Designing a minibinder for a phage gp6-like head-tail connector protein

The target is a phage gp6-like head-tail connector protein, which helps join a phage's head to its tail.

Target sequence: MLELEVVKKHCRIEPDFTDDDSLLTLYIGAASRYVETWTRRKMYESETSEGYADDPDSILPGDDVKAAMLLLIGHWYENRETVSVGQAATDIPFTVESLLQPYKIYGI

Starting binder, 72 residues: SMLELPEFLFNALARNYNWLQRDLAEAQRRFAAGGPDPEQAEEDIAMFKRQLPANAKELEYLRREIERLKAQ

The predicted pose of the binder on its target:
Amino acid sequence: MLELEVVKKHCRIEPDFTDDDSLLTLYIGAASRYVETWTRRKMYESETSEGYADDPDSILPGDDVKAAMLLLIGHWYENRETVSVGQAATDIPFTVESLLQPYKIYGI
Amino acid sequence: SMLELPEFLFNALARNYNWLQRDLAEAQRRFAAGGPDPEQAEEDIAMFKRQLPANAKELEYLRREIERLKAQ
């Protein structure tokens, strides 16, 4: 899954500055849930995760999904004083939408 | 197996930009052909036309960041 230190590097936060670590951890979880909701797929950490082999509507955090999550978290972090975590999950940049589009299940 | 972070993001968005261009061209062809569901084709066109400039702007930012890092 997406590591906190990678998220901090993306947001230009020094590794030893920990004041926002809990917020960023919440954002990682929220981004994962957002990807699942938007695509209608369940995210698994890896191909060896329990249930993955039997789920036809799975999604793995490959490069495109990780990029989408990083951009989403960066957007939320940049706007953190005006957007709650719940609202942050509903407000996305067009770049994020475009990265997730190939994974979207038809019929929604 | 992560590259430099700006290069990782650039490569993902660049691949996506190419797909968006093809998807836009297809949506425009569907609309021009008068096929079924022209409202969906118009919605798709509008969506891709919003996404392409956003991707291009982010790609340009990342290109400059990569060049800055290589110059160090």
């Amino acid at each position: 899954m997406l590591e906190l230190e990678v998220v901090k590097k993306h947001c230009r936060i020094e590794p030893d500055f920990t004041d926002d670590d809990s917020l960023l951890t919440l954002y990682i979880g929220a981004a994962s849930r957002y990807v699942e909701t938007w695509t209608r797929r369940k995210m698994y950490e890896s191909e060896t995760s329990e249930g993955y082999a039997d789920d036809p509507d799975s999604i793995l955090p490959g490069d495109d999904v990780k990029a989408a999550m990083l951009l989403l978290i960066g957007h939320w972090y940049e706007n953190r004083e005006t957007v709650s975590v719940g609202q942050a999950a509903t407000d996305i940049p067009f770049t994020v939408e475009s990265l997730l589009q190939p994974y979207k299940i038809y019929g929604i | 197996s992560m590259l430099e972070l700006p290069e990782f993001l650039f490569n993902a968005l660049a691949r996506n930009y190419n797909w968006l261009q093809r998807d836009l061209a297809e949506a425009q062809r569907r609309f021009a052909a008068g096929g079924p569901d022209p409202e969906q084709a118009e919605e798709d066109i509008a969506m891709f036309k919003r996404q392409l400039p956003a991707n291009a702007k982010e790609l340009e930012y990342l290109r400059r960041e990569i060049e800055r890092l290589k110059a160090q």

The target's site is mostly helical, with hydrophobic Leu70, Leu71, Phe94 and Leu99, polar Thr95 and Ser98, and charged residues including Arg12 and Glu97. All structures and outcomes here are computed predictions, untested by experiment.

Each step mutates the incumbent, the best design so far, and only improvements are carried forward. Residues belong to the binder unless marked as the target's.

1. Q: Does tyrosine in place of Phe8, with alanine in place of Leu20, favour binding or disfavour it? In helix 1, Phe8 rests on target Asp63, Lys66 and Ala67, and Leu20 on target Ser98. A: Disfavours it, the prediction says. No reliable binding pose emerges; the added hydroxyl may fit poorly, or alanine may be too short.

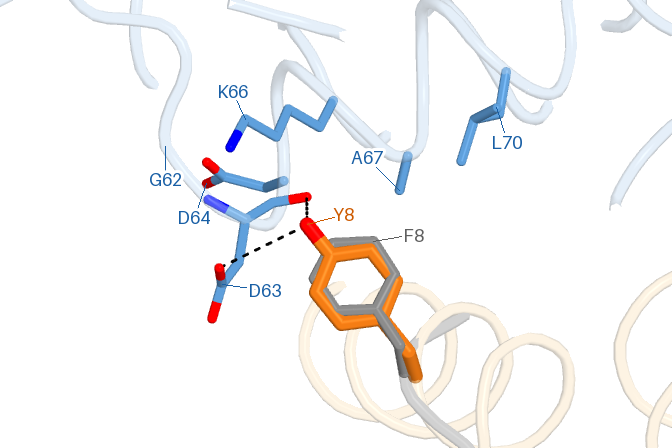
Tyrosine (orange) in place of Phe8 (gray), with target residues (blue) including Asp63, Lys66 and Ala67. These views use one predicted model apiece and draw its polar contacts as dashes; the text counts only contacts that most of the models share.

2. Q: What would you expect from serine in place of Phe48 and methionine in place of Glu65? In helix 2, Phe48 has no lasting target contact, while Glu65 forms a salt bridge with target Arg12. A: Weaker predicted binding. The pose is uncertain, but uncharged methionine cannot keep that bridge.

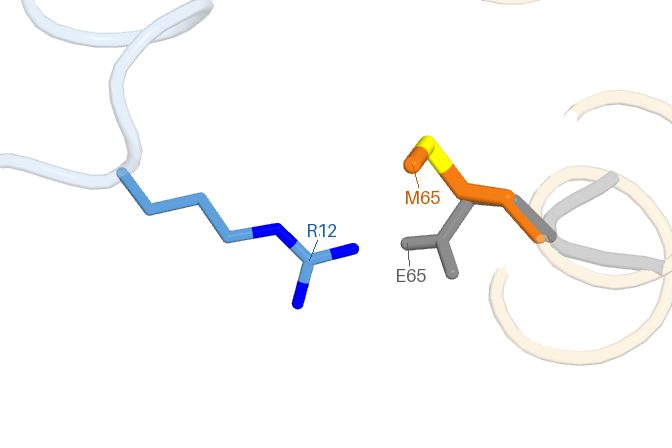
Methionine in place of Glu65, overlaid on the earlier pose near target Arg12.

3. Q: Tell me if methionine in place of Arg50, with lysine in place of Glu65, compromises binding. The originals meet target Phe94 and Arg12, respectively. A: Yes, predicted binding suffers. No dependable complex appears; lysine might repel target Arg12.

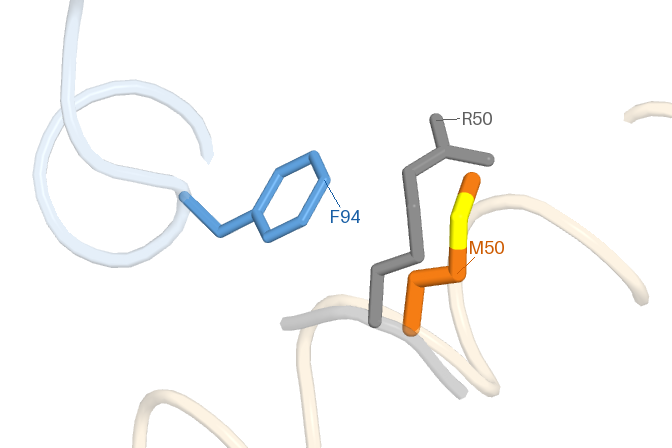
Methionine in place of Arg50, beside target Phe94.

4. Q: If we introduce leucine in place of Asn16 and glutamate in place of Tyr61, should the binder improve? Asn16 hydrogen-bonds to target Ser98, backbone included, and Tyr61 to target Arg12. A: No, expect a large decline. The new contacts are unclear, but leucine's side chain cannot make hydrogen bonds, which may matter here.

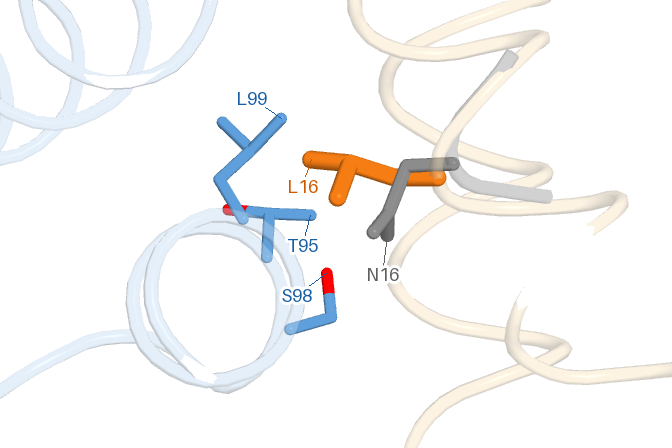
Leucine in place of Asn16, overlaid on the earlier pose near target Thr95, Ser98 and Leu99.

5. Q: Does isoleucine in place of Arg50, with histidine in place of Asn55, favour binding or disfavour it? Arg50 lies against target Phe94, and Asn55 hydrogen-bonds to target Ser98. A: Strongly disfavours it, as modelled. The binder's placement is doubtful; histidine's ring may not fit where the small amide does.

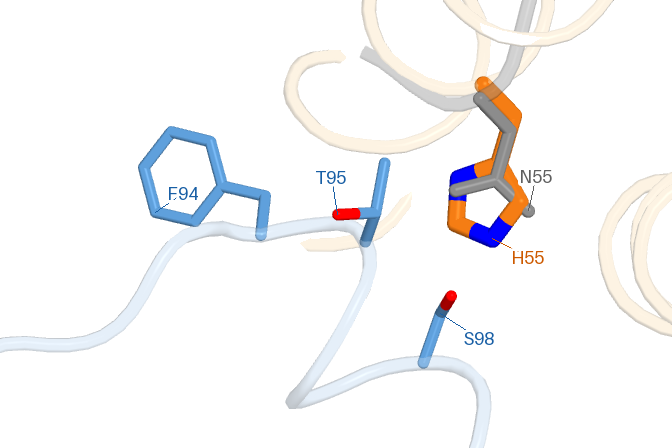
Histidine in place of Asn55, overlaid on the earlier pose near target Phe94, Thr95 and Ser98.

6. Q: What would glutamate in place of Arg50 and proline in place of Ala54 do to binding? Both originals touch target Phe94. A: Probably weaken it, by prediction. No clear pose results, and proline may distort helix 2.

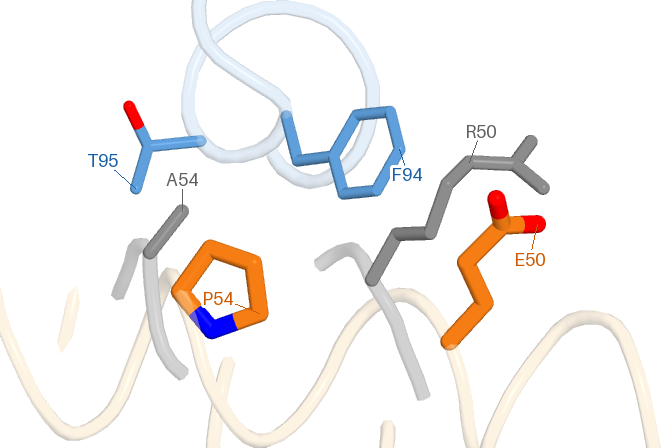
Proline in place of Ala54 and glutamate in place of Arg50, near target Phe94 and Thr95.

7. Q: Tell me if tyrosine in place of Met47, with glutamine in place of Tyr61, compromises binding. Met47 touches target Gln101; Tyr61 bonds to target Arg12. A: Yes, predicted binding falls sharply. Without a trustworthy pose, crowding by the new ring and loss of that hydrogen bond remain guesses.

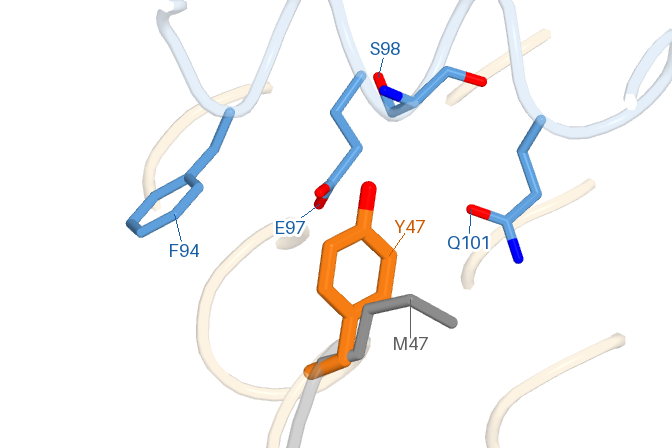
Tyrosine in place of Met47, overlaid on the earlier pose near target Glu97 and Gln101.

8. Q: With isoleucine in place of Leu13 and leucine in place of Arg50, should the binder improve? Leu13 contacts target Leu71, Thr95 and Leu99; Arg50 contacts target Phe94. A: Yes, improvement is expected, and this becomes the incumbent. Ile13 keeps target Thr95 and Leu99, Leu50 covers target Phe94, and Asn55 gains a hydrogen bond to target Thr95. Leucine may suit the nonpolar ring, though either mutation could be responsible.

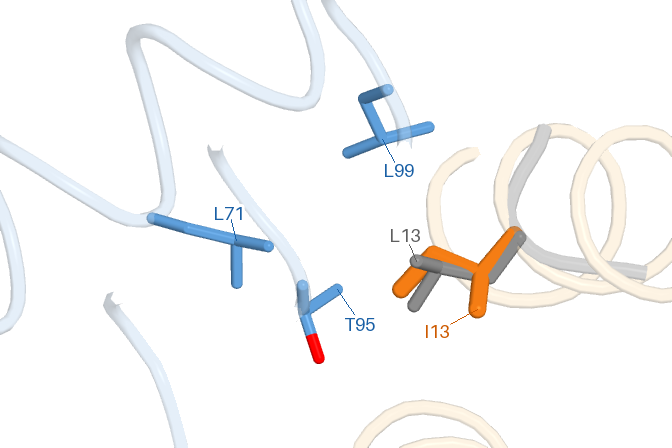
Isoleucine in place of Leu13, near target Leu71, Thr95 and Leu99.

9. Q: Does leucine in place of Ile13, with asparagine in place of Leu20, favour binding or disfavour it? Ile13 meets target Thr95 and Leu99, and Leu20 target Ser98. A: Greatly disfavours predicted binding. The pose is unresolved; either the reversal at 13 or polarity at 20 could be costly.

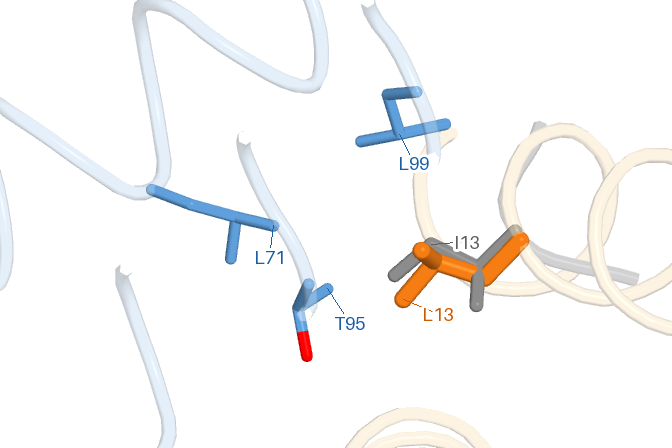
Leucine in place of Ile13, near target Leu71, Thr95 and Leu99.

10. Q: What do you expect from arginine in place of Leu50 and valine in place of Asn55? Leu50 covers target Phe94; Asn55 hydrogen-bonds to target Thr95 and Ser98. A: Weaker modelled binding. Arg50 still touches target Phe94, and Val55 target Thr95, but asparagine's bonds vanish, a plausible cause. Ala54 gains a backbone bond to target Thr95 but leaves target Asp91, and Phe8 leaves target Ala67.

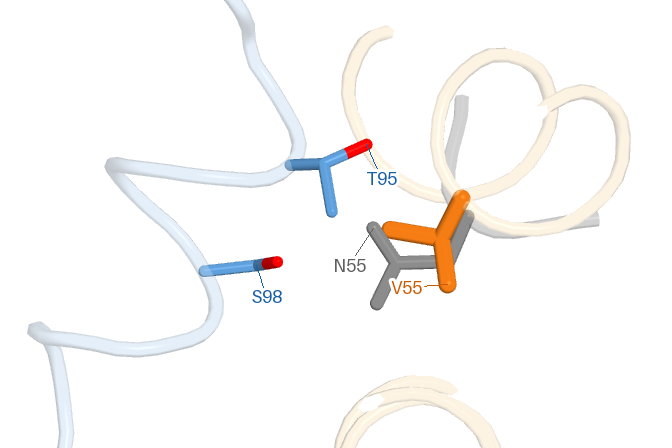
Valine in place of Asn55, near target Thr95 and Ser98.

11. Q: Tell me if phenylalanine in place of Leu5, with methionine in place of Gln51, compromises binding. Leu5 sits against target Lys9 and His10, and Gln51 against target Ser98. A: Yes, severely, in the prediction. No convincing pose forms; a ring may be too bulky at position 5.

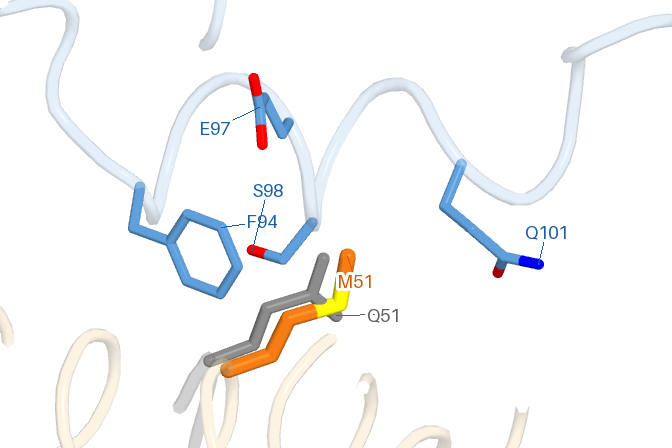
Methionine in place of Gln51, near target Phe94, Glu97, Ser98 and Gln101.

12. Q: If we introduce arginine in place of Lys49 and tyrosine in place of Gln51, should the binder improve? Lys49 has no regular target partner; Gln51 touches target Ser98. A: Yes, expect improvement; the incumbent takes both. Tyr51 spreads across target Phe94, Glu97, Ser98 and Gln101, hydrogen-bonding to that glutamate. This probably outweighs Arg15's lost salt bridge with target Asp64, though Arg49, still unengaged, could help indirectly.

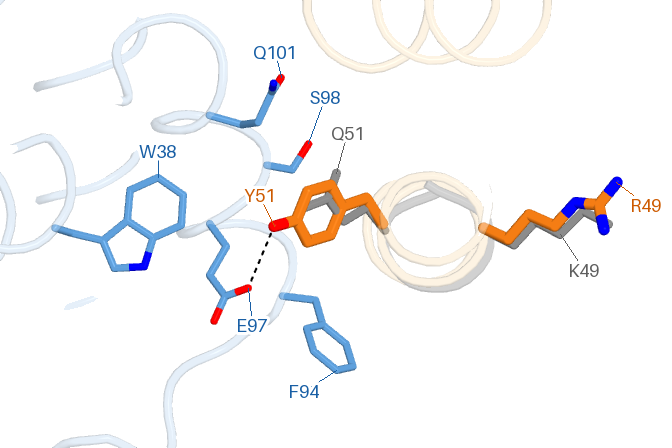
Tyrosine in place of Gln51 and arginine in place of Lys49, with target Phe94, Glu97, Ser98 and Gln101.

13. Q: Does tyrosine in place of Phe8, with valine in place of Ile13, favour binding or disfavour it? Phe8 contacts target Asp63, Lys66 and Ala67; Ile13 contacts target Thr95 and Leu99. A: Heavily disfavours it, as computed. The pose is unreliable. Tyrosine features in a second decline, though valine may also leave a gap.

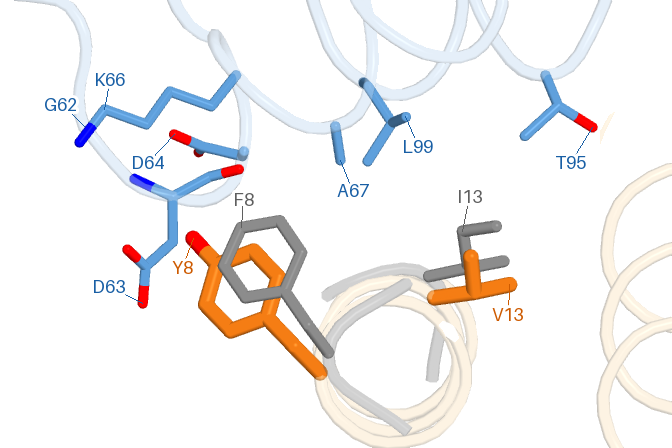
Tyrosine in place of Phe8 and valine in place of Ile13, overlaid on the earlier pose near target Asp63, Ala67 and Leu99.

14. Q: What would leucine in place of Pro6 and isoleucine in place of Leu20 do to binding? Pro6 lacks a stable target contact; Leu20 now only grazes target Ser98. A: Strengthen it, by prediction, giving a new incumbent. Leu6 stays unengaged and Ile20 merely brushes target Ser98 and Gln101, but Met2 now reaches target Lys9 and Arg12, and Trp19 target Pro102. Perhaps helix 1 settles differently.

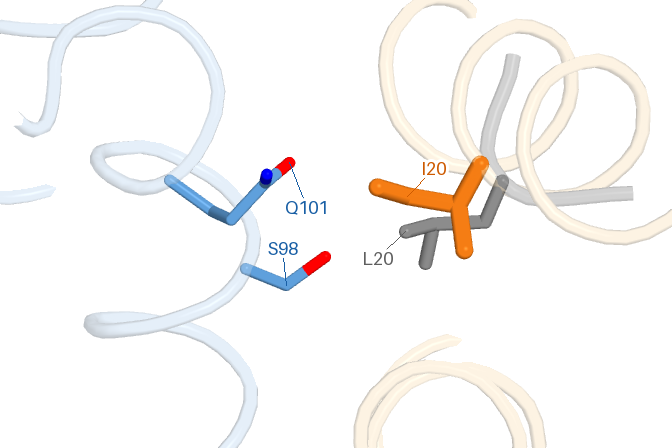
Isoleucine in place of Leu20, near target Ser98 and Gln101.

15. Q: Tell me if tyrosine in place of Trp19, with asparagine in place of Ile20, compromises binding. Trp19 leans on target Pro102; Ile20 skims target Ser98 and Gln101. A: Yes, predicted binding drops steeply. No firm pose emerges; both mutations shed nonpolar surface, which may explain the drop.

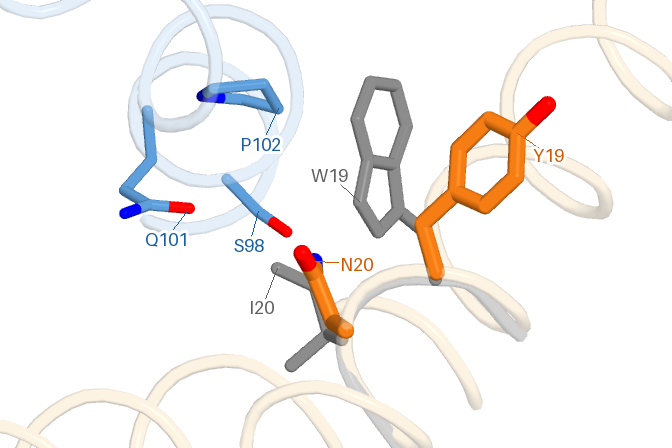
Asparagine in place of Ile20 and tyrosine in place of Trp19, overlaid on the earlier pose near target Ser98, Gln101 and Pro102.

16. Q: With tyrosine in place of both Leu5 and Leu9, should the binder improve? Leu5 meets target Lys9 and His10, and Leu9 target Ala67 and Leu70. A: No, expect a large decline. Tyr5 adds target Val6 and Leu70 and hydrogen-bonds to target His10; Tyr9 touches target His10, Ala67 and Leu71. Yet Met2 loses target Arg12, and Phe8 loses target Lys66 and Ala67, suggesting that the rings displace their neighbours.

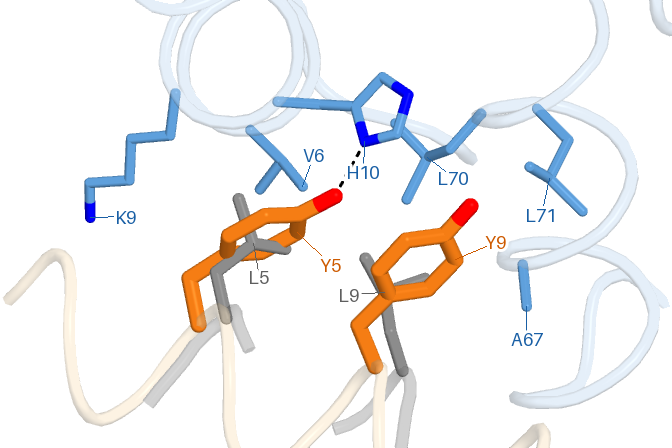
Tyrosine in place of Leu5 and Leu9, near target His10, Ala67 and Leu70.

17. Q: Does glutamine in place of Met2, with alanine in place of Ile20, favour binding or disfavour it? Met2 lies along target Lys9 and Arg12; Ile20 brushes target Ser98 and Gln101. A: Strongly disfavours modelled binding. Neither replacement holds a target contact, so lost packing is the likely cause.

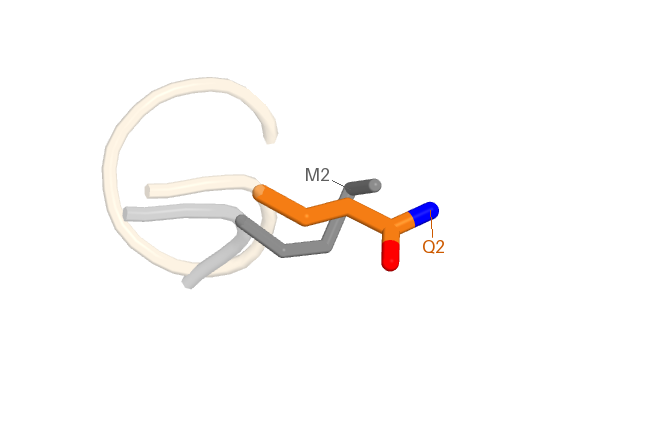
Glutamine in place of Met2, with the old binder overlaid on the new pose and no target residue close enough to draw.

18. Q: What would you expect from serine in place of Phe48 and tyrosine in place of Asn55? Phe48 grazes target Gln101; Asn55 bonds to target Thr95 and Ser98. A: Much weaker predicted binding. The pose is uncertain; tyrosine may overfill asparagine's space, or losing Phe48 may loosen the binder's fold.

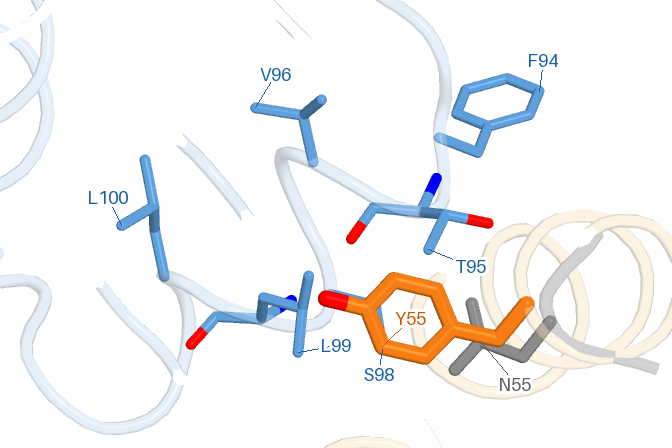
Tyrosine in place of Asn55, overlaid on the earlier pose near target Thr95, Ser98 and Leu99.

The best design comes from step 14 and also carries the mutations of steps 8 and 12. It is predicted to be far better than the start, with a confidently modelled interface.

Final sequence: SMLELLEFLFNAIARNYNWIQRDLAEAQRRFAAGGPDPEQAEEDIAMFRLYLPANAKELEYLRREIERLKAQ

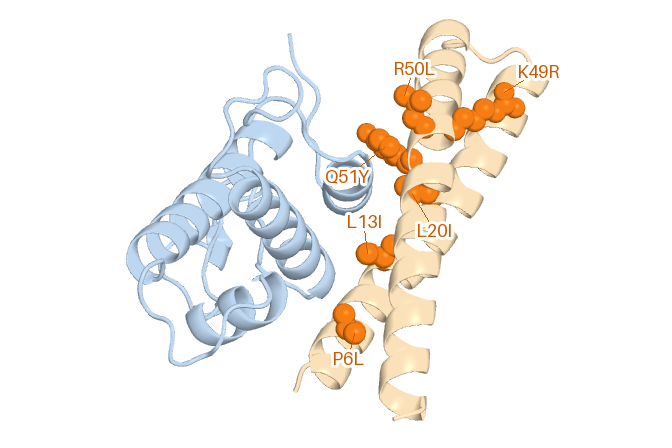
The final complex, target pale blue and binder pale orange, with side chains changed from the start as orange spheres.

Along helix 1, the predictions favour nonpolar side chains: Met2 and Leu5 against target Lys9, Phe8 and Leu9 around target Ala67, Ile13 on target Thr95 and Leu99, Trp19 on target Pro102, and Ile20 at the edge. On helix 2, they favour Leu50 and Tyr51 over target Phe94, with the tyrosine bonding to target Glu97. The small amides Asn16 and Asn55 supply hydrogen bonds to target Ser98, while Arg15 and Glu65 end up paired with target Asp63 and Arg12, respectively.

The predictions disfavour designs with rings at 5 or 9, tyrosine at 8, alanine or asparagine at 20, serine at 48, proline at 54, or replacements for Asn16, Asn55, Tyr61 or Glu65. Because the mutations come in pairs, each individual preference remains an inference.